Designing an antibody against a CdiI immunity protein domain

How does an antibody grip a surface where acidic loops run beside helices bearing alanine, arginine and tryptophan? Charged groups and exposed backbone need partners to replace the water they lose, while nonpolar patches need a close fit. This site belongs to a CdiI immunity protein domain-containing protein from Micromonosporaceae. All structures and binding effects here are computed, not measured.

Target sequence: MDLSRLPESMRRNIEERFARPPMETVSRFLGAHFNDAESFEEARSDLERLAQTNIRVHQEALRALEIVIADPPAEPNAIARLVAWDANWGLDDESDAAALGFLREVARMLSAVIEQAPPGAQRWRWE

Starting antibody variable domains: VH: QITLKESGPTLVKPTQTLTLTCTFSGFSLSTKGIRVSWIRQPPGKALEWLASIGGASSTTYNPSLKSRLTVTKDTSKNQVVLTMTNMDPVDTATYYCARREGDLLEYWGQGTLVTVSS VL: DIQMTQSPSSLSTSVGDRVTITCRASQDINNYVAWYQQKPGKAPKLLIYDASSLQSGVASRFSGSGSGTDFTFTISSLQPEDVATYFCQQSLLLRQTFGQGTKLEIK

Predicted structure:
Amino acid sequence: MDLSRLPESMRRNIEERFARPPMETVSRFLGAHFNDAESFEEARSDLERLAQTNIRVHQEALRALEIVIADPPAEPNAIARLVAWDANWGLDDESDAAALGFLREVARMLSAVIEQAPPGAQRWRWE
Amino acid sequence: QITLKESGPTLVKPTQTLTLTCTFSGFSLSTKGIRVSWIRQPPGKALEWLASIGGASSTTYNPSLKSRLTVTKDTSKNQVVLTMTNMDPVDTATYYCARREGDLLEYWGQGTLVTVSS
Amino acid sequence: DIQMTQSPSSLSTSVGDRVTITCRASQDINNYVAWYQQKPGKAPKLLIYDASSLQSGVASRFSGSGSGTDFTFTISSLQPEDVATYFCQQSLLLRQTFGQGTKLEIK
């Protein structure tokens, strides 16, 4: 999207969203879509339904997940706490390594949902 | 006024299955960040966390006891149910349910003593 | 699994004395430690959370400190009503583990 053609207030809102730290984007996404989900499949189903008309949230979350997975915070347990508390998700193994595995599973699901979305769904065009 | 109360049998024979119910009021498991924990305390000994359950279906269990424990919920009745299989005299303890908000166990039931004996 | 090693296991001291109880975690748990008081036949009562934050309604003579793996609970001036068992608890993640407790008595 060419930001220079939008009203200033809308452009500023978009720039603020993209300036947001990737960890905060992941935290907000997990809180919105996983925290009160009964299962991973329920979370996936909800995201597939939203993707019928708009995948911008999915694209933003996937981009942030890829950044976090590739370069996780140095603070011990940061990813483990993100999954435990923001996603409200109990893992048998509570380590950062297992929590990163969960984030990779979420990223893989989002990638599939984005790929299968209708051509008319609203989306970011970064390439 | 948040309250929790444990109910169930006070005497169980070895090998039997224990079923305890936590009935609570003043809050809902569907509230973000709220969980109910089951915790036991053998007479004169340390507290031992057994399991926690929240609004999400993800339940966490003490790994040393996981094969023996099941926790379920009925959000319409404000109840959480603990099931523990193959009871042994070493499982004699006071069993508590407690409300967990974030990391804190601020509200506890009064506890119920379960004795495992022939 | 994160173990909490609490010491001492029991302590007998006089009214007005300063009491110090320690817990050590088996791994770095930042400040995610709580301290509880438990009187006989009663459920535990939360006193301190996040290692050093005083719970509402708790007397100011109770305090906590520490971060990482080493944590300290202090009663600045022991009162008769403070006779109880005290526990630390880690809450870094969803699993919870407790120290074995310190039984506090008055001489």

Numbering runs sequentially along each chain, without an antibody numbering scheme. Antibody residues are marked heavy or light, and all others belong to the target. Each design is made from, and compared with, the best so far, called the parent.

What follows from heavy Lys32→His with light Asn30→Tyr? The lysine rests against target Asn35, and the asparagine grazes Glu75.

Prediction: Computed affinity falls sharply, and the parent stays. No reliable pose emerges, so contacts cannot explain the loss. Either ring may fit poorly where a more flexible polar side chain sat.

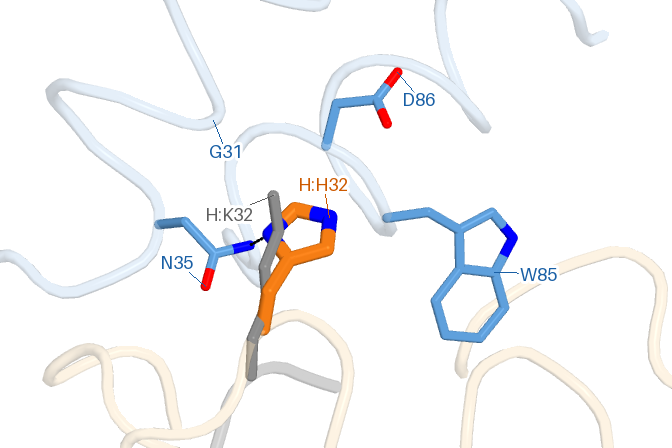
Heavy Lys32→His near target Gly31, Asn35, Trp85 and Asp86, with the old side chain gray, the new one orange and target residues blue. The close-ups each come from a single predicted structure, whose polar contacts are dashed; some don't hold up in repeat predictions, and the text doesn't count them.

How do heavy Ser57→Gly and light Arg95→Pro fare? The serine touches target Glu38 and hydrogen-bonds to its backbone. The arginine bonds to the Asp92 backbone and holds Glu94 through packing, a salt bridge and its own backbone.

Prediction: The pair is expected to hurt badly and is dropped. The binding geometry is uncertain, but glycine has no hydroxyl, and proline has neither a positive charge nor a backbone NH, so both swaps could remove polar bonds.

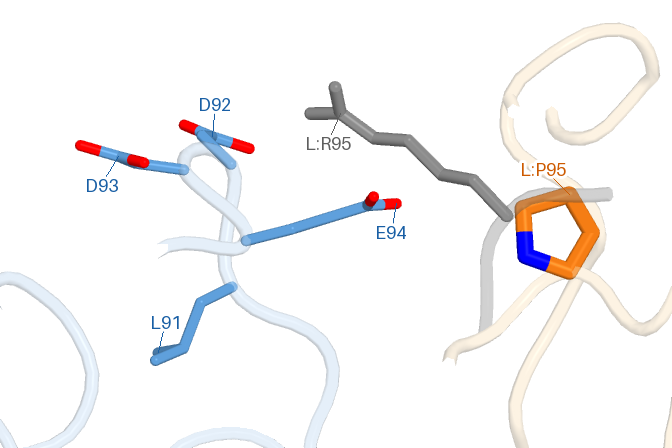
Light Arg95→Pro beside target Leu91, Asp92, Asp93 and Glu94.

What about light Tyr32→Leu with light Arg95→Gly? The tyrosine lies against target Arg81 and hydrogen-bonds to it, while the antibody's arginine engages Asp92 and Glu94.

Prediction: These swaps are predicted to weaken binding greatly, and neither is kept. The model cannot place this antibody with confidence. Both designs lacking light Arg95 do poorly, which suggests that its salt bridge matters, though each carries a second swap.

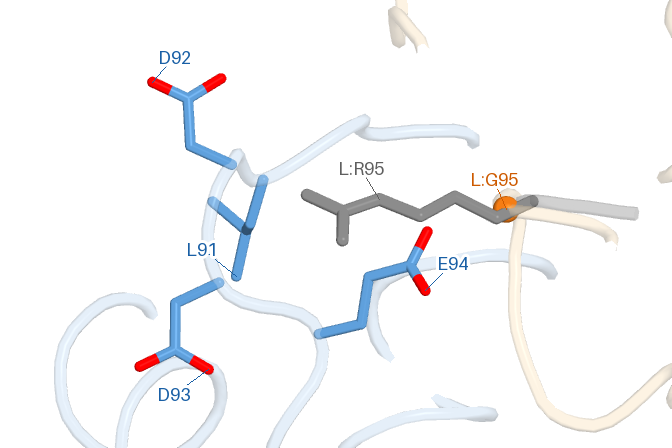
Light Arg95→Gly with the target loop from Leu91 to Glu94.

What happens with heavy Asp103→Trp and light Leu93→Lys? The aspartate only brushes target Trp85, whereas the leucine nestles against Ala80, Arg81 and Glu94.

Prediction: Modelled affinity falls steeply, leaving the parent in place. There is no dependable structure to inspect. Lysine may bring positive charge too near Arg81, or the new tryptophan may lack room.

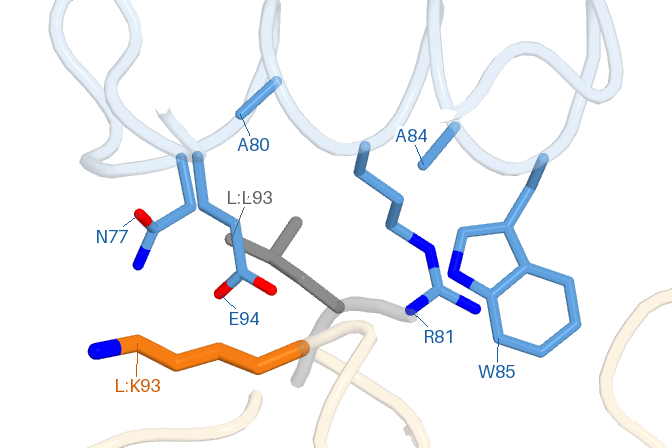
Light Leu93→Lys among target Ala80, Arg81, Ala84 and Glu94.

How does binding respond to heavy Ser57→Glu with light Asn30→Tyr? The serine bonds to the backbone of target Glu38, and the asparagine just reaches Glu75.

Prediction: The combination is expected to hurt severely and is set aside. Its pose is unresolved. Replacing a small hydrogen-bond donor with a carboxylate beside Glu38 plausibly causes repulsion, although the tyrosine could also contribute.

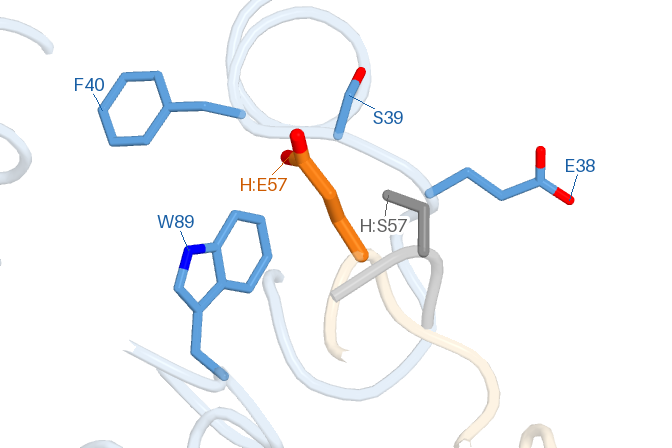
Heavy Ser57→Glu near target Glu38, Ser39, Phe40 and Trp89.

What do heavy Gly55→Pro and heavy Asp103→Leu do? The glycine makes glancing contact with target Glu38 and Asn88, as the aspartate does with Trp85.

Prediction: Computed affinity falls, so the parent remains. No trustworthy arrangement shows why. Proline may restrict a loop that needs glycine's flexibility, and leucine removes a negative charge from the neighborhood of target Arg81.

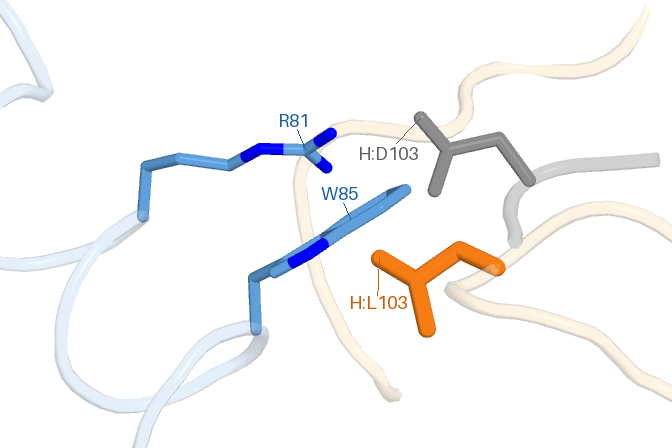
Heavy Asp103→Leu beside target Arg81 and Trp85.

What if heavy Gly55→Pro comes with light Leu92→Tyr? The glycine skims target Glu38 and Asn88. The leucine leans on Asn77, and its backbone bonds to Arg81.

Prediction: This pairing is predicted to weaken binding and is not carried forward. Its placement on the target is uncertain. The proline is again a suspect, but a bulky ring could also crowd Asn77.

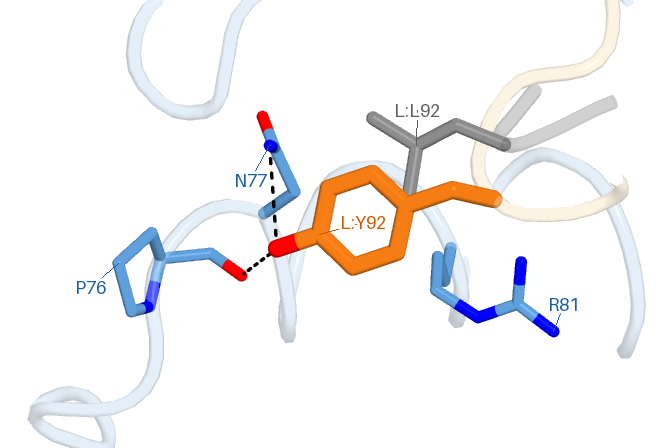
Light Leu92→Tyr near target Pro76, Asn77 and Arg81.

What comes of heavy Thr60→Val with light Ser91→Asn? The threonine sits against target Gly90, and the serine lightly touches Arg81 and Trp85.

Prediction: Modelled affinity rises, and this design becomes the parent. Valine only grazes Gly90, asparagine retains the serine's faint contacts, and heavy Lys32 gains packing against Asp36. The swapped residues' contacts do not explain the gain, which may reflect a subtle repositioning of the loops.

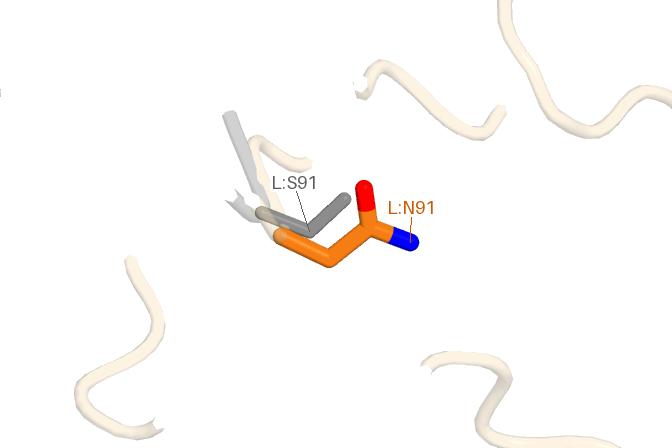
Light Ser91→Asn, with no target residue near enough to be drawn.

How do heavy Arg35→Glu and light Asp28→Asn compare with this parent? The arginine presses against target Asn88 and hydrogen-bonds to both its side chain and its backbone. The aspartate scarcely meets Asn77.

Prediction: Expected affinity falls a long way, and both swaps are discarded. No convincing complex is found. The charge reversal seems the likelier cause, since glutamate is shorter than arginine and cannot donate the same hydrogen bonds.

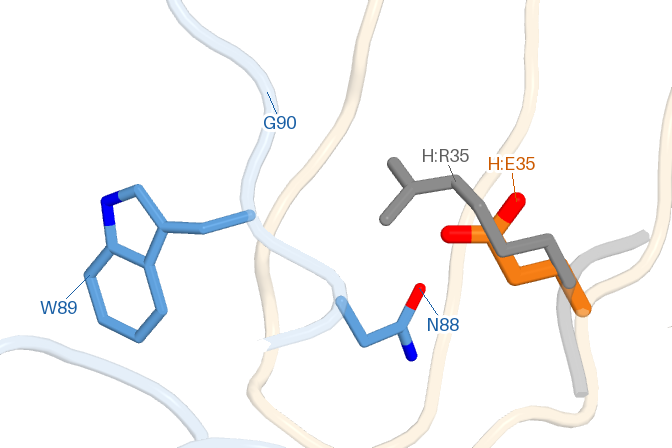
Heavy Arg35→Glu laid onto the parent's pose, near target Asn88, Trp89 and Gly90.

What is the effect of heavy Gly55→Tyr with heavy Ser58→Tyr? The glycine skirts target Asn88 and the stretch from Asn35 to Glu38, while the serine bonds to the Gly90 backbone.

Prediction: The two rings are expected to hurt, so the parent stands. Heavy Tyr55 contacts Asp36, and heavy Tyr58 reaches Glu38 while keeping the Gly90 bond. However, heavy Arg35 loses a hydrogen bond to Asn88, suggesting that added bulk disturbs a more valuable interaction.

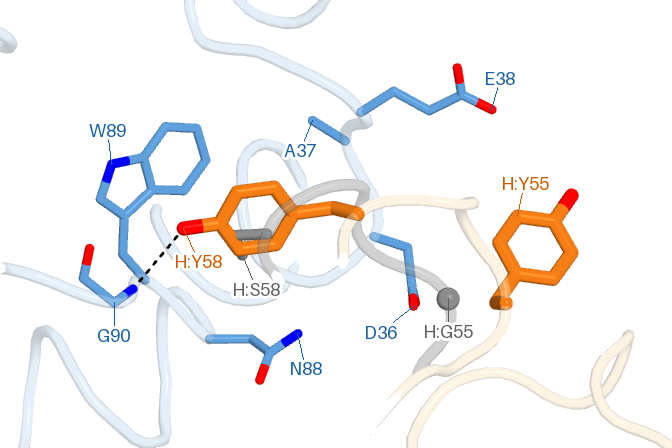
Heavy Gly55→Tyr and Ser58→Tyr near target Asp36, Glu38, Asn88 and Gly90, with the parent laid onto the new pose.

Where do heavy Gly54→Leu and heavy Ala56→Lys lead? The glycine has marginal contact with target Asn88, and the alanine with Ala37 and Glu38.

Prediction: Computed affinity is essentially unchanged, and the parent is retained. Leucine lies against Asn88 and bonds to it through its own backbone, while lysine rests on Glu38 without forming a salt bridge. The costs of shedding water and ordering longer side chains may offset these contacts.

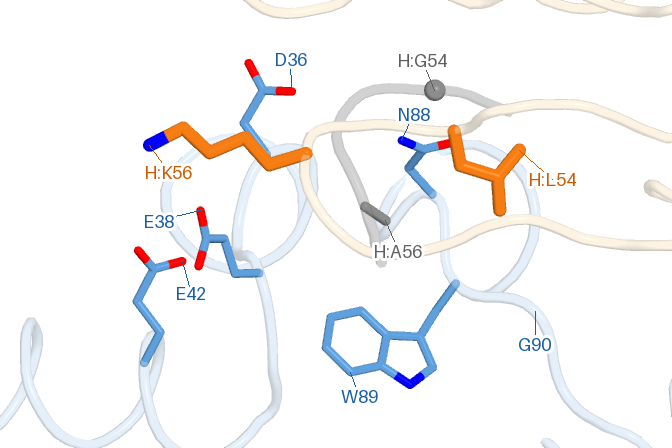
Heavy Gly54→Leu and Ala56→Lys near target Asp36, Glu38 and Asn88, with the parent laid onto the new pose.

What results from heavy Ser58→Tyr with light Leu94→Asp? The serine bonds to the backbone of target Gly90. The leucine covers Ala84 and Trp85, and its backbone bonds to Glu94.

Prediction: The swaps are predicted to weaken binding drastically and are left behind. The model settles on no clear pose. Placing a carboxylate against a nonpolar patch is probably costly, although the tyrosine may share the blame.

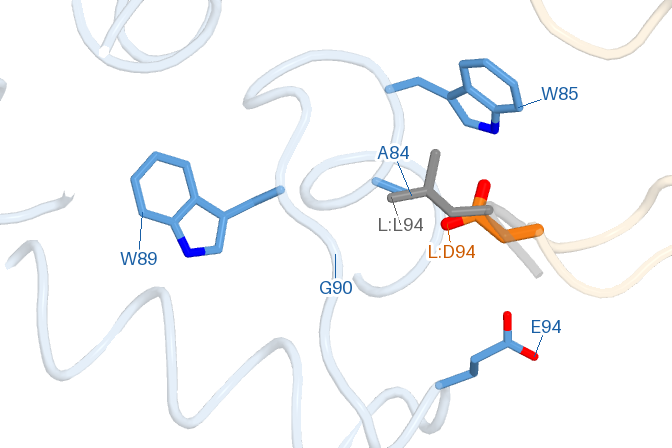
Light Leu94→Asp near target Ala84, Trp85, Trp89 and Glu94.

How does a design with light Asn31→Lys and light Leu92→Thr behave? The asparagine has no consistent target contact. The leucine touches Asn77, and its backbone bonds to Arg81 and Trp85.

Prediction: The pair is expected to help, and both swaps join the parent. Threonine preserves those contacts and adds packing against Arg81, while lysine finds no steady partner. Elsewhere, heavy Ser57 bonds to the Ala37 backbone, heavy Ser58 bonds to Asn88 and light Asp28 meets Pro76, though heavy Lys32 leaves Asp36. The compact threonine may allow closer seating, and lysine may complement the target's overall negative charge.

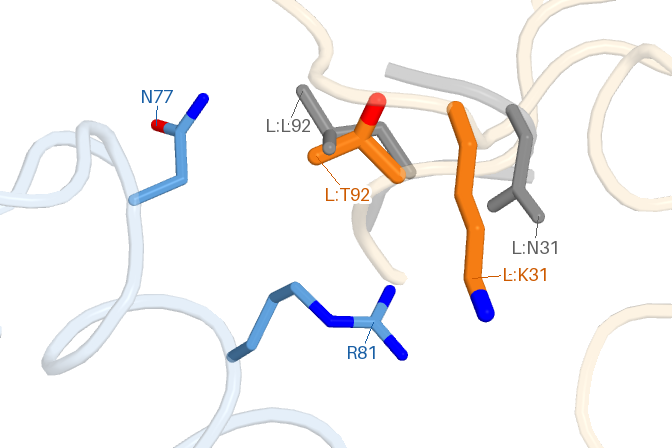
Light Leu92→Thr and Asn31→Lys with target Asn77 and Arg81.

What changes with heavy Gly102→Tyr and light Leu93→Ile? The glycine brushes target Trp85, and the leucine fits against Ala80, Arg81 and Glu94.

Prediction: Modelled affinity falls sharply, and the parent is kept. Tyrosine meets Trp85, but isoleucine retains only the Glu94 contact. Heavy Ser57 loses its bonds to the Ala37 and Glu38 backbones and its packing against Trp89. New contacts elsewhere with Gly31, Glu75 and Arg81 apparently cannot compensate. Isoleucine's branch near the backbone may fit poorly, or the tyrosine may shift the antibody.

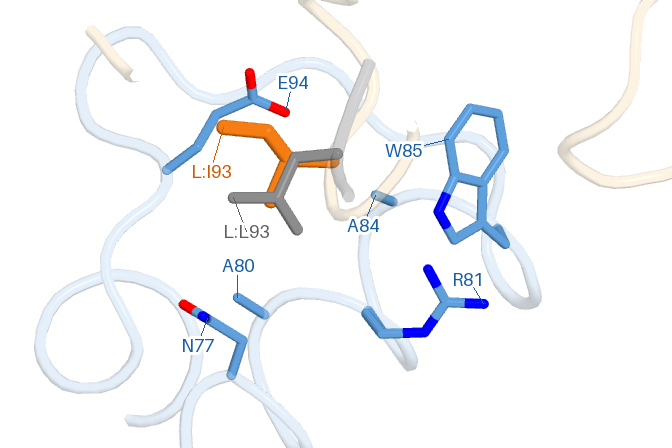
Light Leu93→Ile among target Ala80, Arg81, Trp85 and Glu94.

What about heavy Gly55→Leu together with light Leu94→Val? In this parent the glycine has no steady target contact, while light Leu94 covers Ala84 and Trp85 and bonds through its backbone to Glu94.

Prediction: This design is predicted to bind more weakly and is passed over. Valine keeps Trp85 and Glu94 but loses Ala84, probably because it is shorter. Heavy Leu55 lies along Asp36, Ala37 and Glu38, and heavy Lys32 and Gly33 gain contacts, yet heavy Ser57 loses bonds to Ala37, Glu38 and Gly90. Here too, extra packing may come at the expense of useful hydrogen bonds.

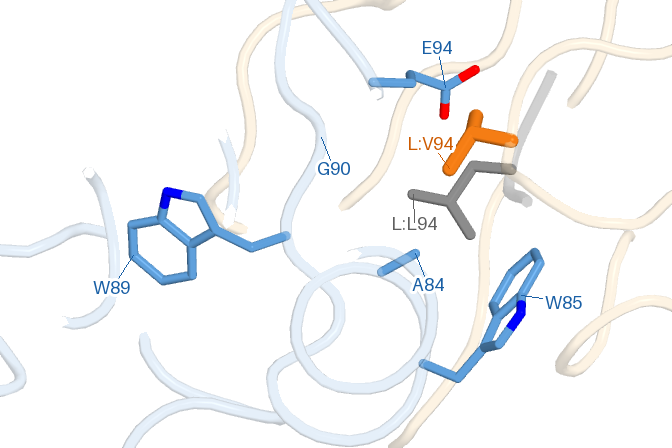
Light Leu94→Val beside target Ala84, Trp85 and Glu94.

What follows from heavy Thr59→Lys with heavy Arg100→Asn? The threonine has no lasting target contact, and the arginine lies against Trp85.

Prediction: The swaps are predicted to strengthen binding, and both are kept. Lysine has no steady partner, and asparagine only grazes Trp85. The backbone of heavy Ile34 now bonds to Asn88, and heavy Ser58 bonds to that residue's backbone. Heavy Ser57 gains a backbone-to-backbone bond with Glu38 while giving up contacts with Ala37, Trp89 and Gly90. The benefit seems indirect, perhaps because removing the long arginine lets the loops resettle.

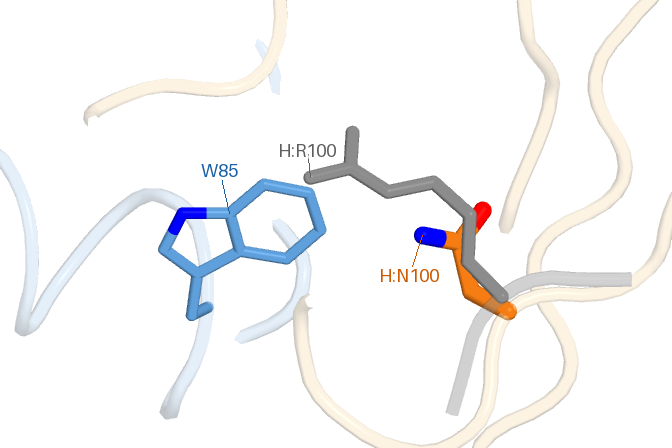
Heavy Arg100→Asn beside target Trp85, with the parent laid onto the new pose.

This design is the best overall, with a confidently modelled interface and predicted binding far stronger than at the start. It carries heavy Thr59→Lys, Thr60→Val and Arg100→Asn, plus light Asn31→Lys, Ser91→Asn and Leu92→Thr.

Final sequences: VH: QITLKESGPTLVKPTQTLTLTCTFSGFSLSTKGIRVSWIRQPPGKALEWLASIGGASSKVYNPSLKSRLTVTKDTSKNQVVLTMTNMDPVDTATYYCARNEGDLLEYWGQGTLVTVSS VL: DIQMTQSPSSLSTSVGDRVTITCRASQDINKYVAWYQQKPGKAPKLLIYDASSLQSGVASRFSGSGSGTDFTFTISSLQPEDVATYFCQQNTLLRQTFGQGTKLEIK

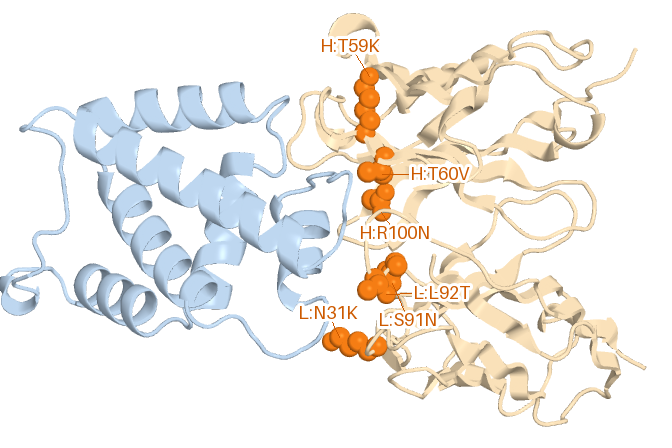
The whole final complex, with the target pale blue, the antibody pale orange and side chains that differ from the start as orange spheres.

What, then, does this target want? Because the swaps come in pairs, preferences at single positions remain inferences. On the light chain, the predictions favor leucines at 93 and 94 to cover target Ala80, Arg81, Ala84 and Trp85, and arginine at 95 to pair with Glu94. Light Asn91 and the compact light Thr92 offer backbone bonds to Arg81 and Trp85. Target Arg81 also rests against light Tyr32 and forms a salt bridge with heavy Asp103.

On the heavy chain, the predictions favor hydrogen bonding: arginine at 35 for target Asn88, and small serines at 57 and 58 for the backbones of Glu38, Asn88 and Gly90. Heavy Lys73 supplies a countercharge for Glu38. They disfavor replacing the glycines at heavy 55 and 102, putting acids at heavy 35 or 57, losing the charges at light 95 or heavy 103, and charging or reshaping the two light-chain leucines. Added bulk is best avoided wherever it displaces the hydrogen bonds to the target's loops.